Designing a nanobody against a B12-binding domain-containing protein

Target, from Candidatus Hakubella thermalkaliphila: MKVLLIYFDFPGDPKSLLEGWGFYSEGLASISAVLKQNKHNVSLLHLIKDISKEEFLLKIEKEKPDLIGFSFATTTFYRLSNYVKWIKMKFNIPIICGGYHPTLAPEEVLNIKEVDMVCIGEGEYPMLELCNKIEKKENYEYIDSLYVKTKDGIIKNKIRPLIENFTSTLRK

Starting nanobody, numbered sequentially along the chain: QVQLQESGGGLVQAGGSLRLSCAASGSISIYDIWTWYRQAPGKQREWVATMYYYGATSYASSVEGRFTLSRDNAKNTVYLQMNSLKPEDTAVYYCNLKSFRRSYWGQGTQVTVSS

Folding the sequences together gives this model.
Amino acid sequence: MKVLLIYFDFPGDPKSLLEGWGFYSEGLASISAVLKQNKHNVSLLHLIKDISKEEFLLKIEKEKPDLIGFSFATTTFYRLSNYVKWIKMKFNIPIICGGYHPTLAPEEVLNIKEVDMVCIGEGEYPMLELCNKIEKKENYEYIDSLYVKTKDGIIKNKIRPLIENFTSTLRK
Amino acid sequence: QVQLQESGGGLVQAGGSLRLSCAASGSISIYDIWTWYRQAPGKQREWVATMYYYGATSYASSVEGRFTLSRDNAKNTVYLQMNSLKPEDTAVYYCNLKSFRRSYWGQGTQVTVSS
Repeated sequence: MKVLLIYFDFPGDPKSLLEGWGFYSEGLASISAVLKQNKHNVSLLHLIKDISKEEFLLKIEKEKPDLIGFSFATTTFYRLSNYVKWIKMKFNIPIICGGYHPTLAPEEVLNIKEVDMVCIGEGEYPMLELCNKIEKKENYEYIDSLYVKTKDGIIKNKIRPLIENFTSTLRK
Repeated sequence: QVQLQESGGGLVQAGGSLRLSCAASGSISIYDIWTWYRQAPGKQREWVATMYYYGATSYASSVEGRFTLSRDNAKNTVYLQMNSLKPEDTAVYYCNLKSFRRSYWGQGTQVTVSS
């Protein structure tokens, strides 16, 4: 299945520098590696400045994603609303938000009408499970570490524990 | 495959009301997004209202407070209640259903508001 990961990385933003320059791209690289190892196609859209609605939608149309993930820090959160609005006015591709700000303030992110899900904490295995369930046309509302909007409200799944058993950790 | 059928259009005097219906047939999901658009003669199609699967709604500023979306999940039908109609609301109204990258359109229903 095809995943488009979108990362906001605007140079010269003082608050972005305070939240760990480059730290965010390491998390996306790890997510991308896990998904690719499990036979999912992953593309990255690295935004260093705002782009037009038309240019953005052309990128979405060209990539033809089945899932769109946004990754952002607190200082770049304010840019999200326009991009997700543009997607949902044309498509109904599932949108998940992750990273530093969505982990700290998931309800604020879910208040954006066009956001479907938030990933809390580390995204590698929640994203893999989500991709597998979407590909198999299975219910994905009950995945650990995801907050998911449904017709009956927001499902706040239990948070996946950090990997505590280092024998299962693939840092090699 | 999804097919959409709009109904409930017609001729009404300014200040009047109409209720549009959009019924879907075929394989639809509870997660699909329902949208109403309208197109007046010689103008571009414009967005009117959106219903998200979790119950939130959005409206164009030109209709907010006058138009109301509702849904009957058992009938796979969305309604647009249009109150306090104005001649500027005269258009063909189109129902749209968004499912992943696919978008389905109805054939439209004419609404005519006379002064």

All structures and binding effects here are computed and, however believable, have not been measured.

Step 1. Problem: How does I30R/I33N/S58N affect the starting design? Solution: It is predicted to improve binding and becomes the current lead. In CDR1, Arg30 forms a salt bridge with target Glu141 where isoleucine had no steady contact, and Asn33 adds a hydrogen bond to the existing packing against target Asn92. In CDR2, Asn58 hydrogen-bonds to target Glu114, whereas serine bonded to Lys113. The binder's Phe100 loses its hold on target Asn92 and Pro94. Better polar pairing may outweigh that loss, though no swap can be credited alone.

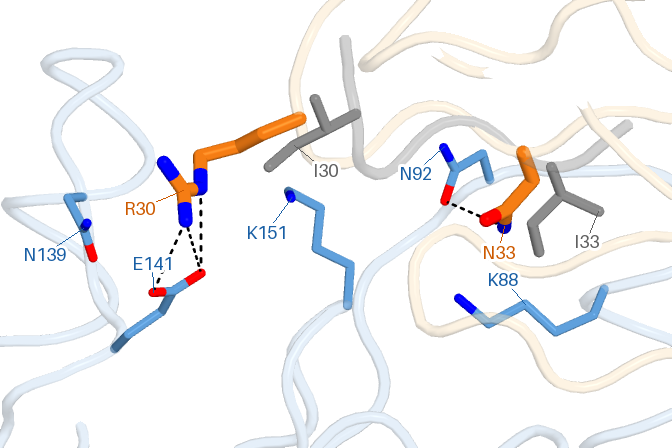
I33N and I30R near target Asn92 and Glu141, with old side chains gray, new ones orange and target residues blue. Only one of the repeated predictions is pictured each time, with dashes for its possible hydrogen bonds; a bond that most other predictions lack is treated as absent in the text.

Step 2. Problem: What does A56G do in CDR2? Solution: The swap is predicted to improve binding and is carried forward. Alanine's packing against target Lys113 disappears, as does the binder's Tyr54 contact with target Asp116, while Phe100 regains target Pro94. These contacts do not clearly explain the gain; glycine's flexibility may let the loop settle better.

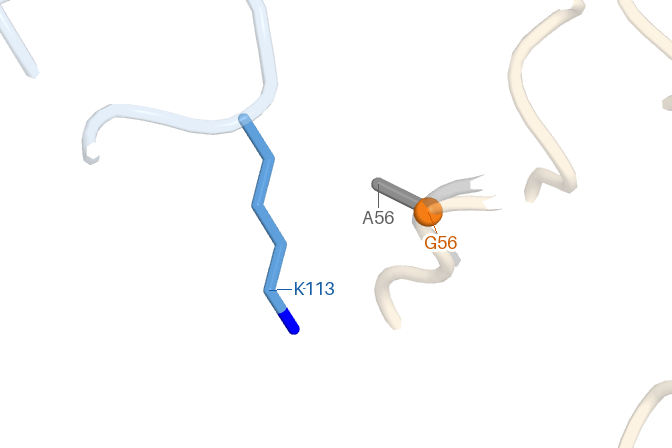
A56G beside target Lys113.

Step 3. Problem: What follows from N33Y/K98Y? Solution: Predicted binding is severely impaired. In the current lead, Asn33 and the backbone of CDR3's Lys98 hydrogen-bond to target Asn92, and Lys98 lies against target Lys90, Phe91 and Asn92. The variant has no reliable placement, perhaps because the rings crowd this patch.

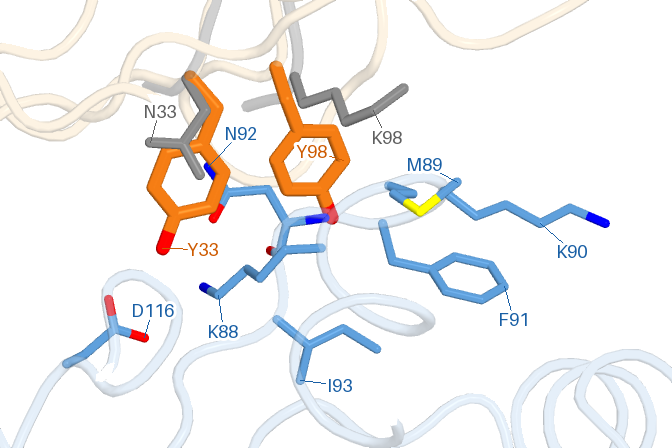
K98Y and N33Y overlaid on the earlier pose, near target Lys90, Phe91 and Asn92.

Step 4. Problem: How does Y54A/S99G fare? Solution: It is predicted to impair binding greatly, and no dependable complex emerges. CDR2's Tyr54 hydrogen-bonds to the backbone of target Lys113 and rests against Lys113, Lys149 and Thr150, whereas CDR3's Ser99 only grazes target Asn92. Removing the ring seems the likelier cause, though glycine could also loosen CDR3.

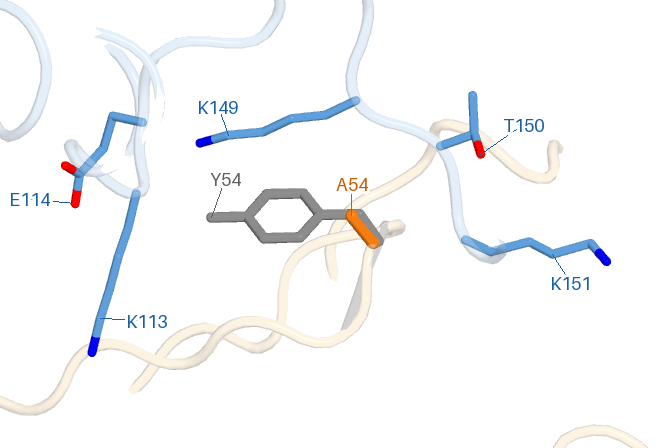
Y54A overlaid on the earlier pose, near target Lys113, Lys149 and Thr150.

Step 5. Problem: What is the effect of D32F/Y54F/F100R? Solution: The model predicts a heavy impairment of binding, with the pose unresolved. Phe54 lacks the hydroxyl for bonding to target Lys113, and Arg100 replaces a ring that lay against target Asp66, Pro94 and Ile134. Phe32 adds bulk where CDR1 merely brushed target Asn92. Any of these could be responsible.

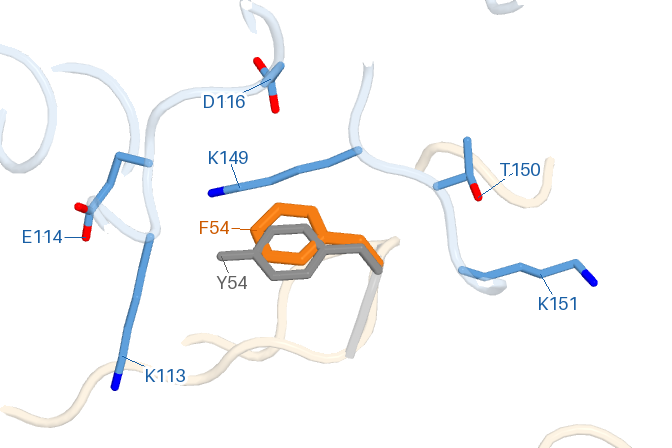
Y54F overlaid on the earlier pose, near target Lys113 and Lys149.

Step 6. Problem: Where does R30P/Y52L/K98A leave the design? Solution: Binding is predicted to be far weaker. Proline cannot keep the salt bridge to target Glu141, and Ala98 has little side chain to offer target Lys90 and Phe91. Leucine replaces CDR2's Tyr52, which contacted target Lys88 and Lys113 and hydrogen-bonded to Glu114. Together these changes may explain why no trustworthy pose remains.

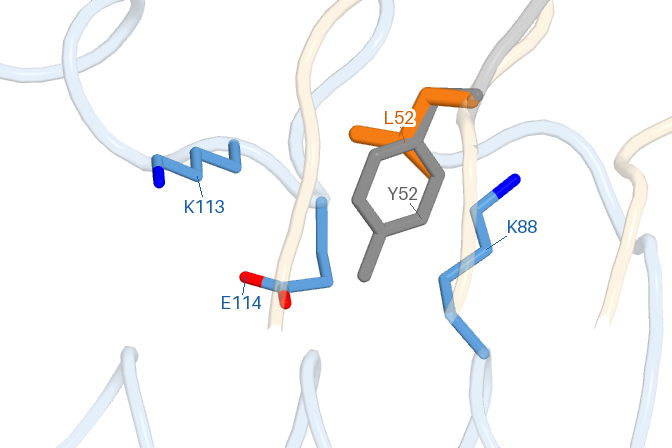
Y52L overlaid on the earlier pose, near target Lys88, Lys113 and Glu114.

Step 7. Problem: What comes of Y52F/R101A? Solution: The pair is predicted to improve binding and joins the current lead. Phe52 still lies against target Lys88, Lys113 and Glu114 but gives up the hydrogen bond. In CDR3, Ala101 forfeits arginine's salt bridge with target Asp66, and Phe100 leaves target Asp66 and Ile134 for Asn92. Both polar links appear dispensable, perhaps because exposed groups are about as well served by water. The source of the gain is unclear.

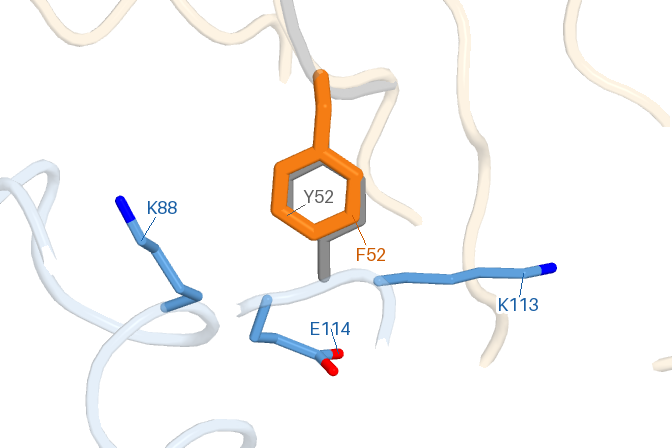
Y52F among target Lys88, Lys113 and Glu114.

Step 8. Problem: How does the design respond to Y31A/Y54W? Solution: A large impairment of binding is predicted, and the pose becomes uncertain. Ala31 removes a CDR1 side chain that lay against target Tyr140 and Glu141 and hydrogen-bonded to the latter. Trp54 stays aromatic, but may not reproduce tyrosine's fit or its bond to target Lys113.

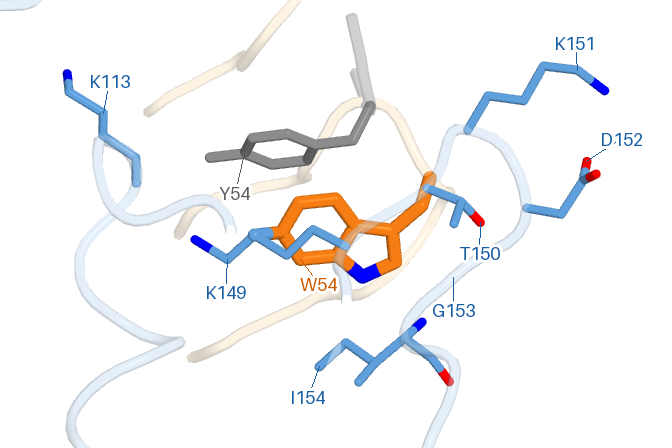
Y54W near target Lys113, Lys149 and Thr150.

Step 9. Problem: What does Y54I/F100L bring? Solution: These swaps are predicted to impair binding sharply, leaving no credible complex. Branched Ile54 cannot hydrogen-bond to target Lys113 through its side chain, and Leu100 replaces the ring against target Asn92 and Pro94. Hydrophobicity alone seems insufficient at one or both positions.

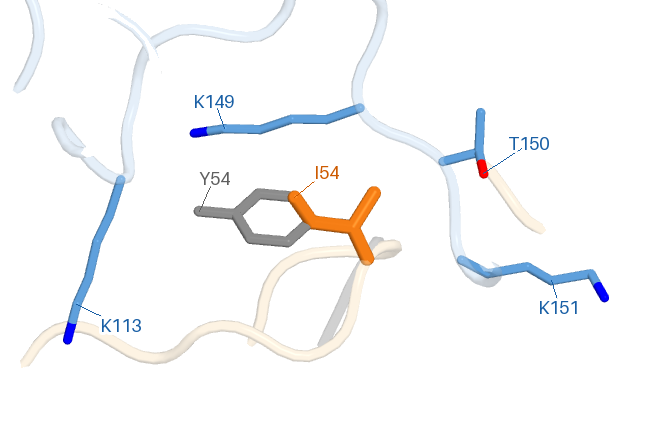
Y54I overlaid on the earlier pose, near target Lys113, Lys149 and Thr150.

Step 10. Problem: What happens with R30I/Y53W/Y54N? Solution: Predicted binding falls steeply, with no reliable pose. Ile30 cannot pair with target Glu141, and Asn54 is probably too short to stand in for tyrosine. Trp53 lacks the hydroxyl of CDR2's Tyr53, which hydrogen-bonded to target Asp116 and the Lys149 backbone. Their separate costs are unknown.

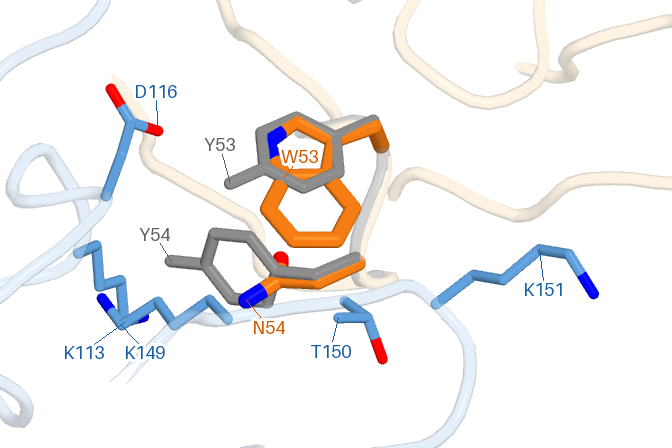
Y53W and Y54N overlaid on the earlier pose, near target Lys113, Asp116 and Lys149.

Step 11. Problem: How does R30I/F52Y/F100L compare with the current lead? Solution: It is predicted to impair binding substantially. Ile30 hardly reaches target Glu141, and the binder's Lys98 loses a hydrogen bond to the backbone of target Lys90. Tyr52 recovers its bond to target Glu114, and Leu100 still contacts target Asn92 and Pro94. The missing salt bridge is a plausible cause, even though Arg30 also sat near the like charge of target Lys151, but it is not tested alone.

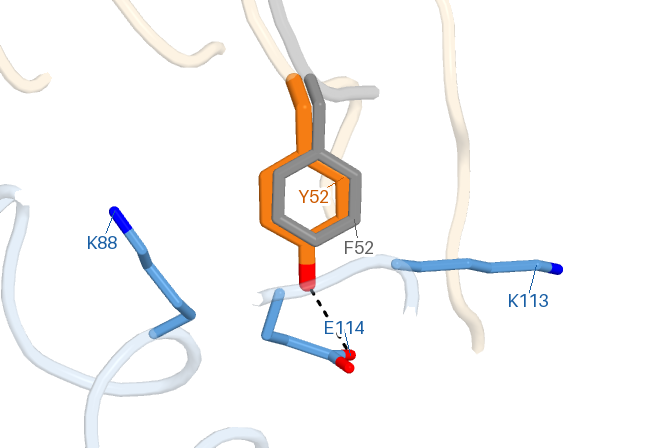
F52Y among target Lys88, Lys113 and Glu114.

Step 12. Problem: What results from Y54N/F100L? Solution: Binding is predicted to be badly impaired, and the binder cannot be placed with confidence. Leu100 kept its target contacts in step 11, so suspicion falls on Asn54, which offers little surface to target Lys113, Lys149 and Thr150.

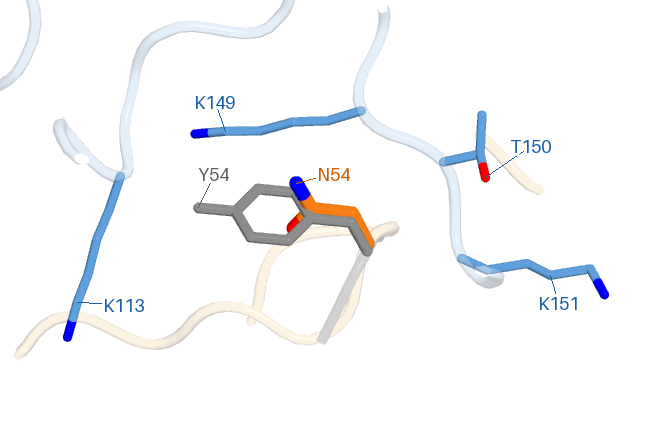
Y54N overlaid on the earlier pose, near target Lys113, Lys149 and Thr150.

Step 13. Problem: What does F52R/Y54E do? Solution: The prediction is a major impairment of binding, without a settled pose. Arg52 could in principle pair with target Glu114, and Glu54 with target Lys113 or Lys149. Yet the rings they replace pack against these residues, and charge apparently does not compensate.

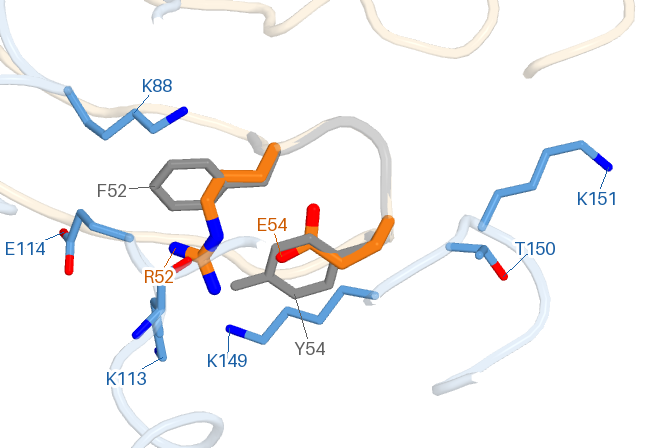
F52R and Y54E overlaid on the earlier pose, near target Lys113, Glu114 and Lys149.

Step 14. Problem: How does R30F/Y31I turn out? Solution: It is predicted to impair binding strongly, yielding no convincing complex. Neither new side chain can form the salt bridge or hydrogen bond that Arg30 and Tyr31 made with target Glu141. That acid probably needs polar partners.

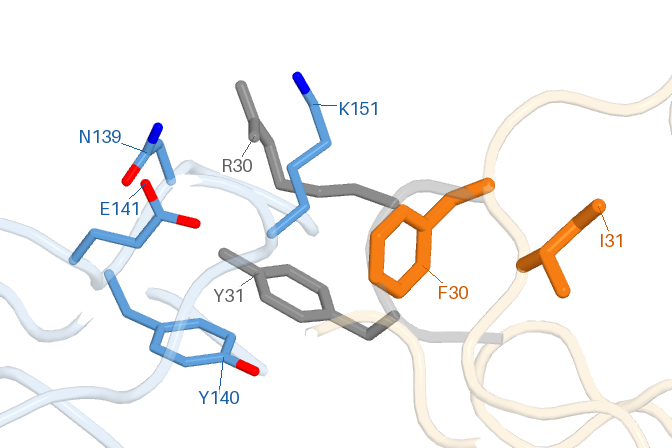
R30F and Y31I overlaid on the earlier pose, near target Tyr140 and Glu141.

Step 15. Problem: What is the consequence of F52D/S99L? Solution: Much poorer binding is predicted, with the placement in doubt. Asp52 gives up the ring against target Lys88 and Lys113 and may repel target Glu114. Leu99 adds bulk where serine skimmed target Asn92, so either swap could contribute.

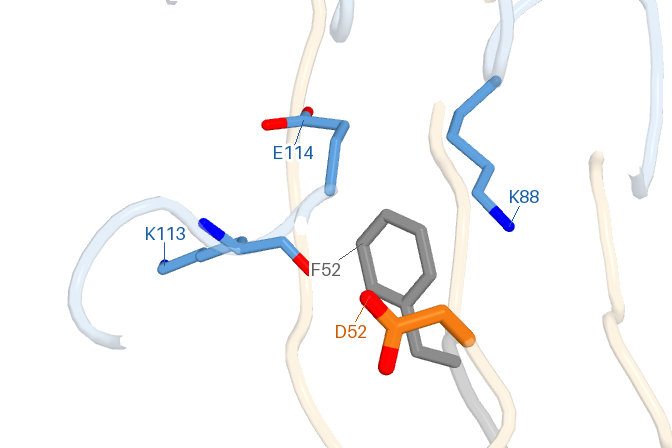
F52D overlaid on the earlier pose, near target Lys88, Lys113 and Glu114.

Step 16. Problem: What does Y54R do? Solution: This swap alone is predicted to impair binding severely, leaving no dependable pose. Arginine puts positive charge where tyrosine lay against target Lys113 and Lys149. Repulsion may contribute, but every design lacking Tyr54 fares far worse, suggesting that its ring and hydroxyl matter together.

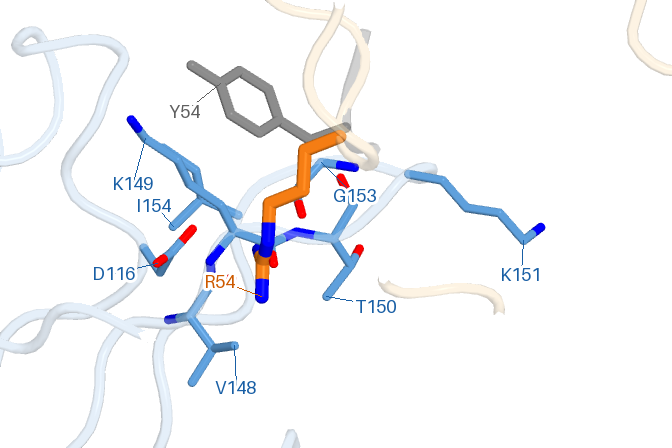
Y54R overlaid on the earlier pose, near target Lys149, Thr150 and Lys151.

The best design comes from step 7, carries I30R/I33N/Y52F/A56G/S58N/R101A, and is predicted to bind far better than the start.

Final sequence: QVQLQESGGGLVQAGGSLRLSCAASGSISRYDNWTWYRQAPGKQREWVATMFYYGGTNYASSVEGRFTLSRDNAKNTVYLQMNSLKPEDTAVYYCNLKSFARSYWGQGTQVTVSS

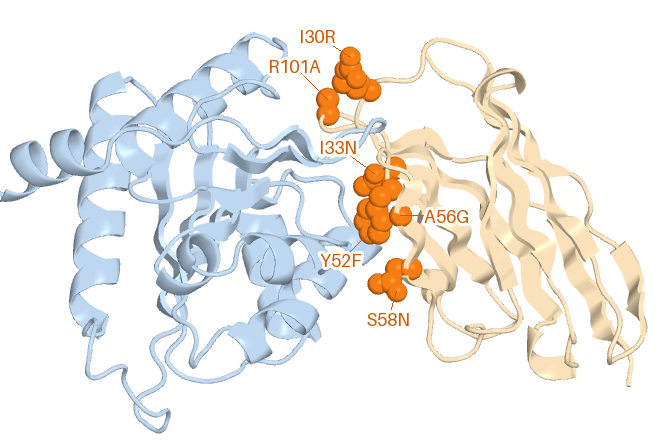
The final complex, with the target pale blue, the binder pale orange and side chains that differ from the start as orange spheres.

The predictions favor an aromatic CDR2 against this lysine-rich target: tyrosine at 54 for target Lys113, Lys149 and Thr150, tyrosine at 53 for Asp116, and phenylalanine at 52 for Lys88 and Glu114. Glycine suits binder position 56. The target's acids are met by polar partners, Arg30 and Tyr31 for Glu141 and Asn58 for Glu114. Binder Asn33, Lys98 and Phe100 surround target Asn92, while position 101 needs no charge. The predictions argue against replacing Tyr54, trading the CDR2 rings for charges, making both 30 and 31 hydrophobic, or putting rings at both 33 and 98. Only the preferences at 54 and 56 rest on single swaps; the others are inferred from contacts and combined changes.